# Substitutions in a minibinder designed against PilT

The target was the twitching motility protein PilT from Eubacteriales.

Target sequence: MVRVIMDDTGSGKTKQLIDLANAAVQTEHGNVICIEPKKELTYDIDYNIRLIATNEYTLPSYEVFQGFLSGIYAGNYDITHIFIDNLTKIIRCDEEEQVERFLDWLDAFSERNRIKFTITMSAKAHLAADGIKKYT

Starting binder sequence: GESEEEALRRREQRDDRLNALAQVGAIRVLLELGLMTKEEARQFADDFAEESDDKELADEVRRRIDAIVAAQ

Folding the sequences together gives this model.
């Protein structure tokens, strides 16, 4: 399952992601991971949630990010949920077609590997297309 | 109890493996796209081993990089 939370650039979507991640680690029987652009969530999320900050890496495209996610999975088969905060700040590309293709790939990856994904991104008019909205 | 600084350091050490494997996954795709050479991928493993205090993780990273390079 892939769920996208699109909100304005305020703290609302990140606060919601934090609350959902903290709930997931209490109810799910596996590892919960949170990926963010810059390390800012350390004090807000449960100690047992594994935190990855991507600002130390060059991730030039959604295809390379797919490899990044596949690498996380390769050694961690007990993952049940991955939270991704501010997707379009992790990959500096907010083109609708590329975002939609990424989310479609992620949906297939999610079903194949039994990993839930919850993603936040800024609400923008050009990202309100049906191909992205179906994940909201 | 554990201080806030000690808890942060322990969490970061625990998460180092996920970060390293994520980087290896990105490297695989960079190699496939022709955006990184096999020599550059091997250099990453060398640099990681030099900078890491975790010998077991450094060995795992090298094994995974070697496998990816061989599959190219």
């Amino acid at each position: 399952m892939v769920r996208v939370i699109m909100d304005d650039t305020g703290s609302g979507k990140t606060k919601q992601l934090i609350d959902l991640a903290n709930a997931a680690v209490q109810t799910e029987h596996g590892n919960v991971i949170c990926i963010e652009p810059k390390k800012e969530l350390t004090y807000d999320i449960d100690y047992n949630i594994r935190l990855i900050a991507t600002n130390e890496y060059t991730l030039p495209s959604y295809e390379v990010f797919q490899g990044f996610l596949s690498g996380i999975y390769a050694g961690n088969y007990d993952i049940t949920h991955i939270f991704i905060d501010n997707l379009t700040k992790i990959i500096r590309c907010d083109e609708e077609e590329q975002v939609e293709r990424f989310l479609d790939w992620l949906d297939a990856f999610s079903e194949r590997n039994r990993i839930k994904f919850t993603i936040t991104m800024s609400a923008k008019a050009h990202l309100a297309a049906d191909g992205i909205k179906k994940y909201t | 109890g554990e201080s806030e600084e000690e808890a942060l350091r322990r969490r970061e050490q625990r998460d180092d493996r996920l970060n390293a494997l994520a980087q290896v996954g990105a490297i695989r795709v960079l190699l496939e796209l022709g955006l990184m050479t096999k020599e550059e991928a091997r250099q990453f493993a060398d640099d990681f081993a030099e900078e890491s205090d975790d010998k077991e993780l450094a060995d795992e990273v090298r094994r995974r990089i070697d496998a990816i390079v061989a599959a190219q």

All structures and changes in binding were computational predictions, and none was measured in the laboratory.

## 1. Positions 18, 22 and 26

In our computational screen, valine in place of binder Leu18, glutamine in place of Ala22 and histidine in place of Ala26 were together predicted to weaken binding. In the starting design, which remained the reference, these second-helix residues covered the target's Ile33, Arg50, Phe68 and Ile72. The variant could not be placed reliably, perhaps because larger polar groups suited this mostly hydrophobic patch poorly.

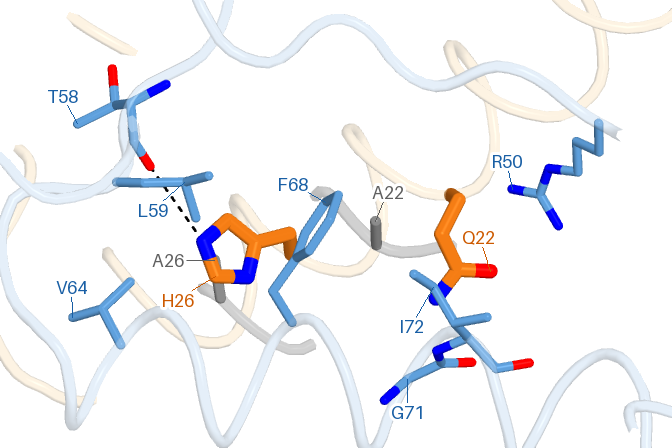
Glutamine and histidine at binder positions 22 and 26 near target Phe68 and Ile72, with old side chains gray, new ones orange and target residues blue. Here and below, any dashes link polar atoms that lie close in one sampled model; the text follows the consensus of the predictions, so the two can differ.

## 2. Positions 17, 22 and 23

Once methionine stood in place of binder Arg17, isoleucine in place of Ala22 and leucine in place of Gln23, the predicted interaction was severely undermined. Arg17 had hydrogen-bonded to the backbone of target Gly75, which methionine's side chain could not do, and Gln23 had rested against target Tyr57. No dependable complex emerged to show which change mattered.

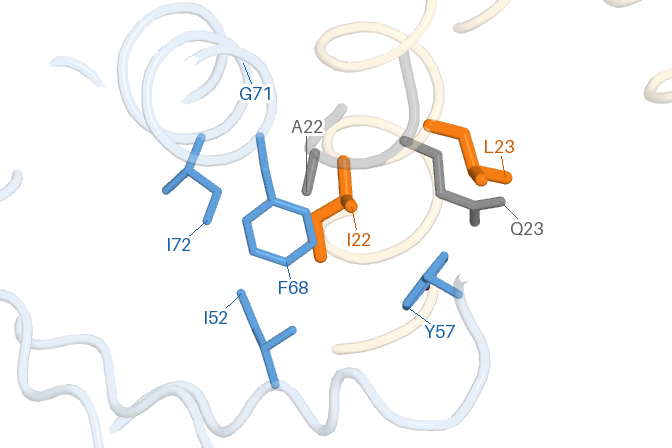
Isoleucine and leucine at binder positions 22 and 23, near target Tyr57 and Phe68.

## 3. Position 21

What phenylalanine in place of binder Leu21 produced was essentially unaltered predicted binding. Leucine had grazed the target's Gly71, Ile72 and Gly75, whereas the flat ring lay against Gly75. This closer contact brought no clear benefit, and the reference stood.

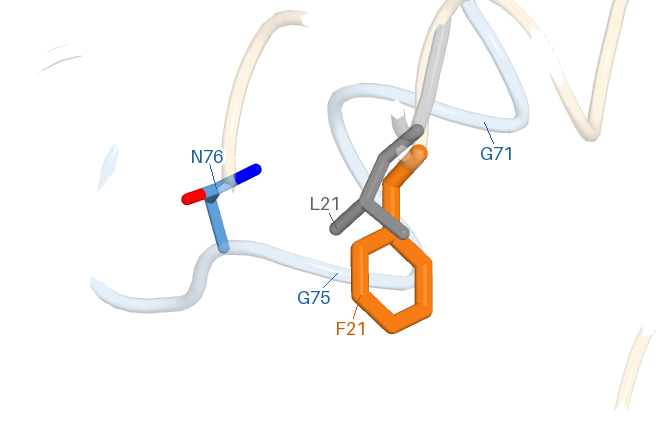
Phenylalanine at binder position 21, near target Gly71 and Gly75.

## 4. Positions 18, 23 and 33

Tyrosine in place of binder Leu18, phenylalanine in place of Gln23 and histidine in place of Leu33 were predicted to weaken binding greatly. Leu18 had fitted against the target's Ile33, Arg50 and Ile72, Gln23 against its Tyr57, and Leu33 against its Glu63. The rings may have been too bulky, although the variant's placement was too uncertain to tell.

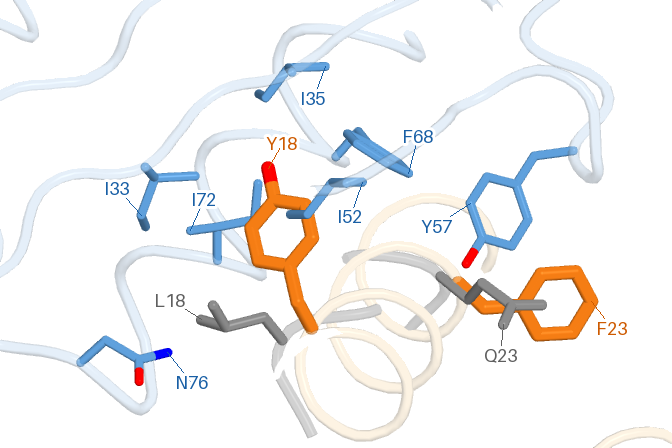
Tyrosine and phenylalanine at binder positions 18 and 23, overlaid on the reference pose near target Ile33 and Tyr57.

## 5. Positions 21, 42 and 52

Once the binder carried phenylalanine in place of Leu21, tyrosine in place of Arg42 and alanine in place of Ser52, the modelled interaction was greatly strengthened. This variant became the reference. Phe21 again met target Gly75, while positions 42, in the third helix, and 52, in a loop, made no lasting target contact before or after. Since Phe21 alone had changed little, one or both of its companions presumably contributed, in a way the contacts did not explain.

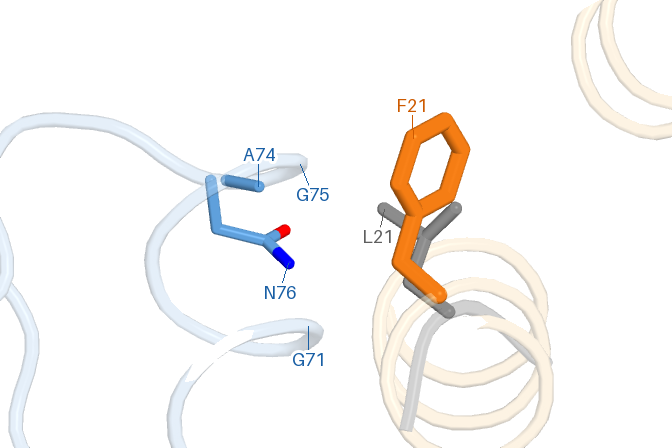
Phenylalanine at binder position 21, near target Ala74 and Gly75.

## 6. Position 46

What glutamate in place of binder Asp46 produced was tighter predicted binding, and the substitution was carried forward. Neither residue engaged the target steadily from this third-helix site. Glutamate's greater preference for helices may have stabilized the binder while preserving the charge.

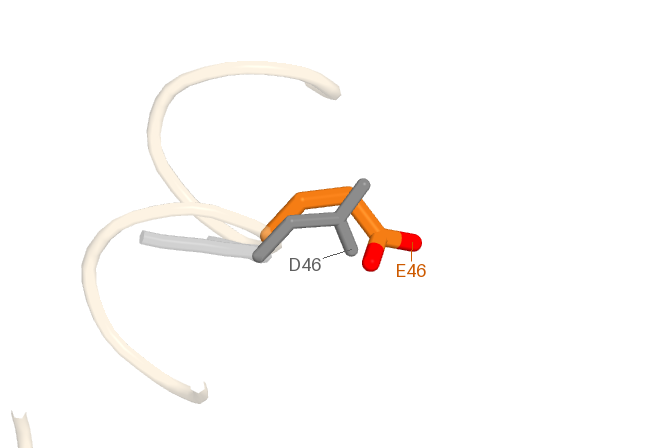
Glutamate at binder position 46, with no target residue close enough to draw.

## 7. Positions 19, 23 and 29

In the screen, phenylalanine in place of binder Asn19, leucine in place of Gln23 and alanine in place of Val29 were predicted to weaken binding. Position 19 exchanged a hydrogen bond to target Tyr57 for packing against target Ile52, Tyr57 and Phe68. Leu23 still met that tyrosine, but Ala29 only skimmed target Glu63 and Val64, where valine had rested. Binder Asp15 gained a hydrogen bond to the backbone of target Leu51, while Arg17 and Leu30 lost their respective contacts with target Gly75 and Pro60, suggesting that the helix had shifted.

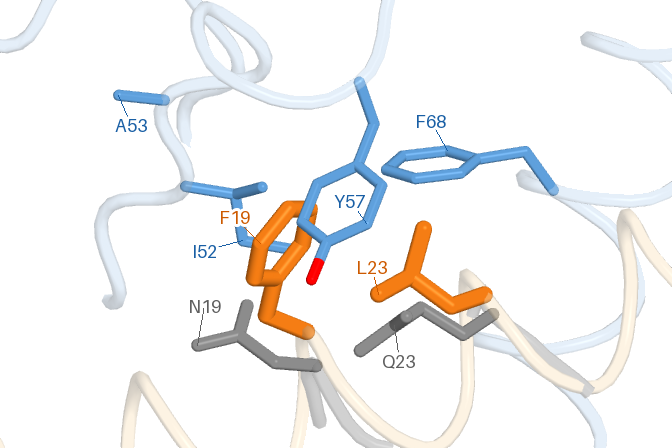
Phenylalanine and leucine at binder positions 19 and 23, near target Ile52 and Tyr57.

## 8. Positions 8, 11 and 29

With valine in place of binder Leu8, glutamate in place of Arg11 and isoleucine in place of Val29, the predicted interaction was severely undermined. In the first helix, Leu8 had leaned on target Thr42 and Tyr43, and Arg11 had hydrogen-bonded to the target backbone at Thr42, Asp46 and Ile49. No reliable arrangement was found, possibly because glutamate's carboxylate could not donate such bonds.

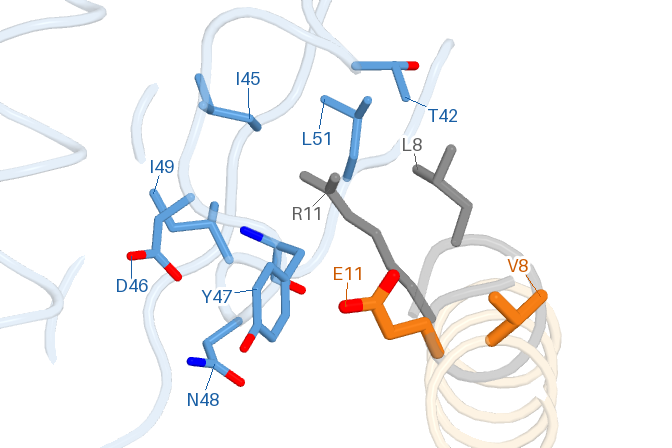
Valine and glutamate at binder positions 8 and 11, overlaid on the reference pose near target Thr42 and Tyr47.

## 9. Position 23

What leucine in place of binder Gln23 produced on its own was far weaker predicted binding. Glutamine had lain against target Tyr57, and its unbranched shape or polar tip may have suited that site. The variant had no trustworthy placement, and the contacts did not explain why variant 7, also carrying Leu23, suffered less.

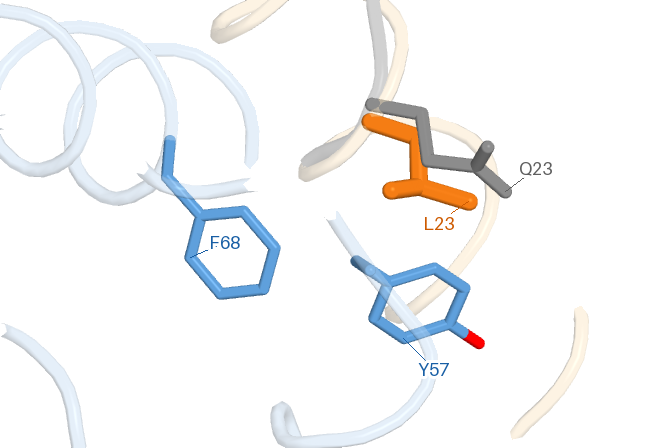
Leucine at binder position 23, near target Tyr57 and Phe68.

## 10. Positions 15, 22 and 29

Glutamate in place of binder Asp15, lysine in place of Ala22 and histidine in place of Val29 were predicted to weaken binding sharply. Asp15 had only brushed the target, whereas Ala22 had sat against its Phe68 and Ile72, and Val29 against its Glu63 and Val64. The new geometry was uncertain, but burying a charged lysine was a plausible cost.

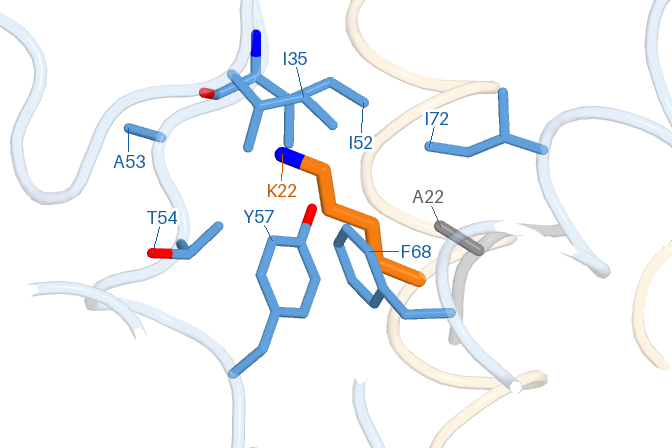
Lysine at binder position 22, overlaid on the reference pose near target Phe68 and Ile72.

## 11. Positions 14, 22 and 25

Once glutamate stood in place of binder Arg14, glycine in place of Ala22 and asparagine in place of Gly25, the computed interaction was much weakened. Position 14 traded a hydrogen bond to the backbone of target Tyr47 for a salt bridge with target Arg50, and Asn25 bonded to the backbone of target Gly67. However, Gly22 scarcely reached target Phe68 and Ile72, Leu18 left target Ile52 and Ile72, and Arg17 released target Gly75. The new polar contacts apparently could not repay these losses.

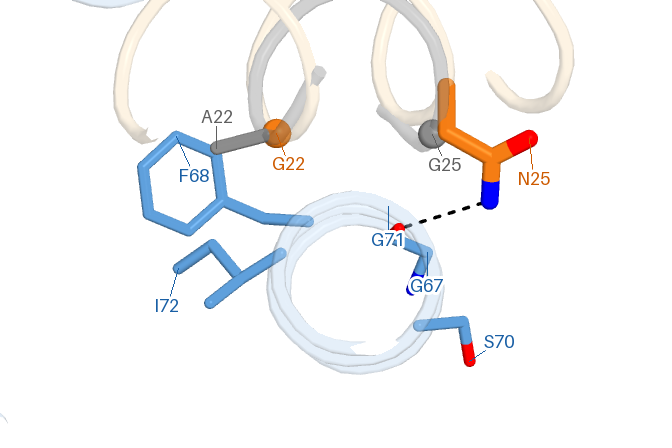
Glycine and asparagine at binder positions 22 and 25, near target Gly67 and Phe68.

## 12. Positions 15, 22 and 23

What valine in place of binder Asp15, leucine in place of Ala22 and methionine in place of Gln23 produced was far weaker modelled binding. The complex was poorly defined. Leucine may have overfilled alanine's space beside target Phe68 and Ile72, although losing glutamine beside target Tyr57 could equally have mattered.

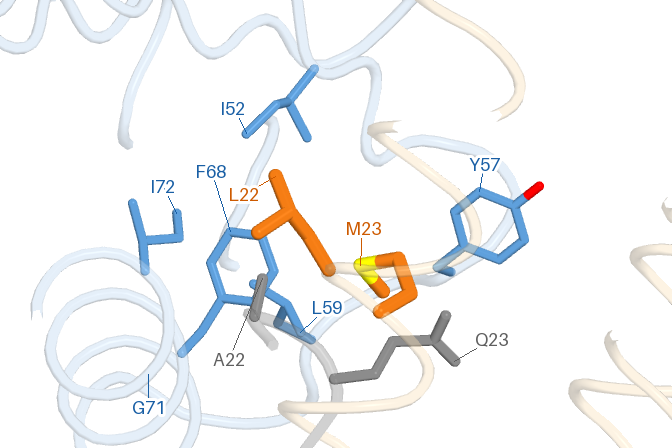
Leucine and methionine at binder positions 22 and 23, near target Tyr57 and Ile72.

## 13. Position 44

In the screen, lysine in place of binder Phe44 was predicted to weaken binding greatly. Neither residue contacted the target consistently, so the effect was probably indirect. A charge replacing an aromatic ring in the third helix may have disturbed the fold supporting the interface.

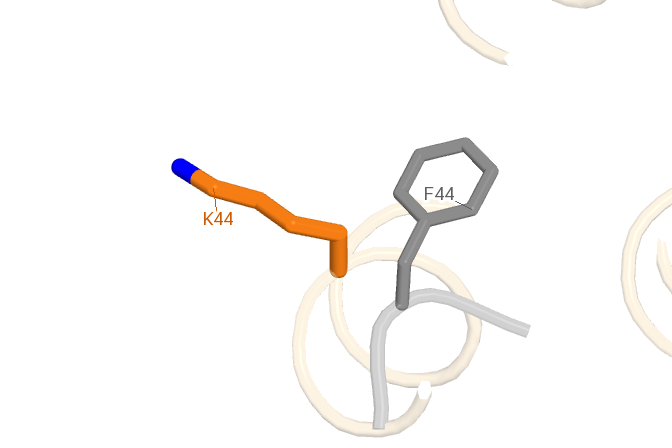
Lysine at binder position 44, with no target residue close enough to draw.

## 14. Positions 11, 26 and 29

With isoleucine in place of binder Arg11, methionine in place of Ala26 and threonine in place of Val29, the predicted interaction was heavily undermined. Ile11 still touched target Tyr47 but lacked arginine's hydrogen bonds. Met26 reached beyond target Phe68 to Tyr57, Leu59 and Val64, while Thr29 kept only target Val64, and binder Leu30 lost target Pro60 and Val64. Methionine may thus have gained its contacts at a neighbor's expense.

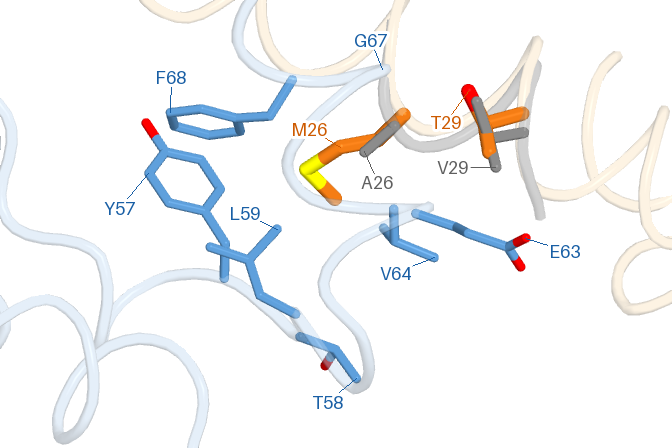
Methionine and threonine at binder positions 26 and 29, near target Val64 and Phe68.

## 15. Positions 19, 29 and 50

What phenylalanine in place of binder Asn19, alanine in place of Val29 and alanine in place of Glu50 produced was tighter predicted binding, giving a new reference. Like asparagine, Phe19 hydrogen-bonded to target Tyr57, now through its own backbone, and it added packing there. Ala29 retained target Val64 but not Glu63, and position 50 still lacked a stable target contact. The contrast with variant 7 supported keeping Gln23, although Ala50 also differed and no substitution could be credited alone.

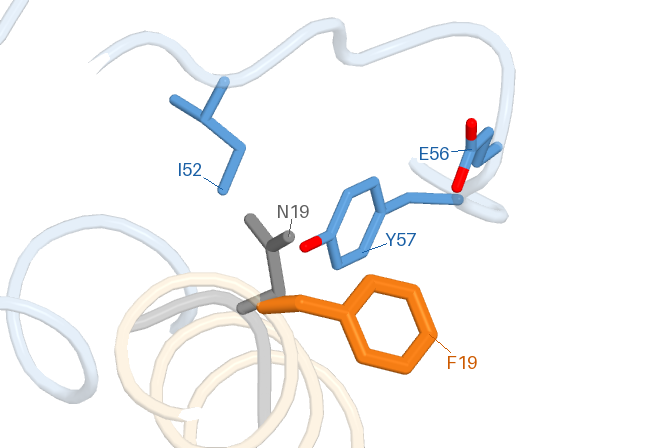
Phenylalanine at binder position 19, near target Ile52 and Tyr57.

## 16. Position 14

Once glutamate stood in place of binder Arg14, the modelled interaction was severely undermined. This loop arginine had only grazed target Glu56, whereas glutamate formed a salt bridge with target Arg50. Binder Arg11 also came against Arg50 but lost its bonds to the target backbone at Thr42 and Asp46, and Leu8 left target Tyr43. The charge pair seemingly came at the cost of the first helix's anchoring.

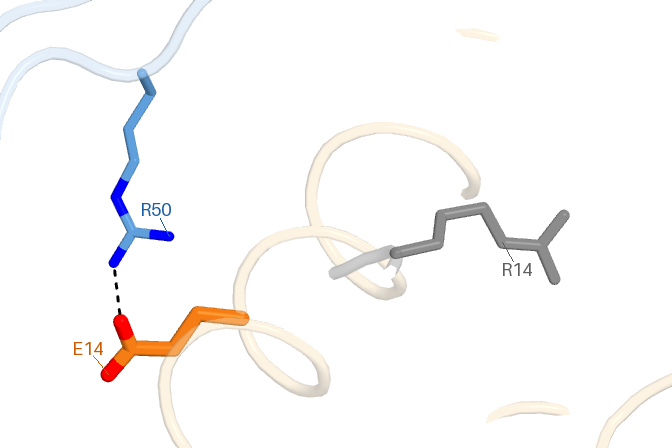
Glutamate at binder position 14 beside target Arg50, with the earlier binder overlaid on the new pose.

## The resulting design and the preferences of PilT

Variant 15 was the best overall, with a confidently modelled interface and far better predicted binding than the start. It carried the substituted residues Phe19, Phe21, Ala29, Tyr42, Glu46, Ala50 and Ala52.

Final binder sequence: GESEEEALRRREQRDDRLFAFAQVGAIRALLELGLMTKEEAYQFAEDFAAEADDKELADEVRRRIDAIVAAQ

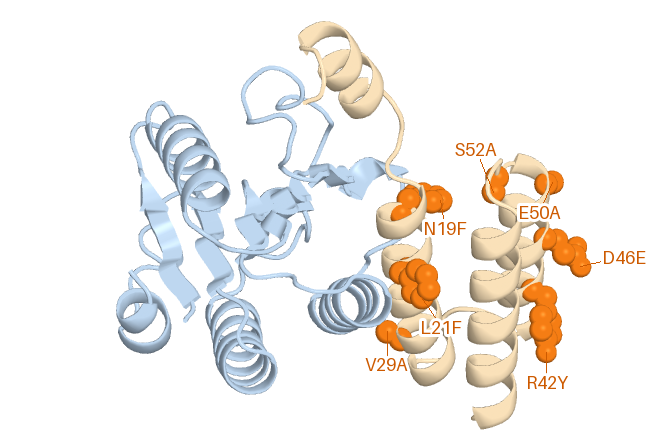
The final complex, with the target pale blue, the binder pale orange and side chains differing from the start as orange spheres.

The predictions favored a close, mostly hydrophobic fit along the binder's second helix. Leu18 covered target Ile33, Ile52 and Ile72, the small Ala22 and Ala26 met target Phe68, and Ala29 and Leu30 met target Val64. Aromatic Phe19 and polar Gln23 lay against target Tyr57. Arginines at binder positions 10, 11 and 17 supplied hydrogen bonds to the target backbone, with Arg11 gripping the loop from Thr42 to Ile49.

The predictions most clearly disfavored binder Glu14, Leu23 and Lys44, each tested alone. Variants replacing Arg11, Leu18, Ala22 or Ala26 also fared poorly, though always with other substitutions present. Overall, they favored preserving these anchors, avoiding new contacts that displaced existing ones, and attending to binder positions outside the interface.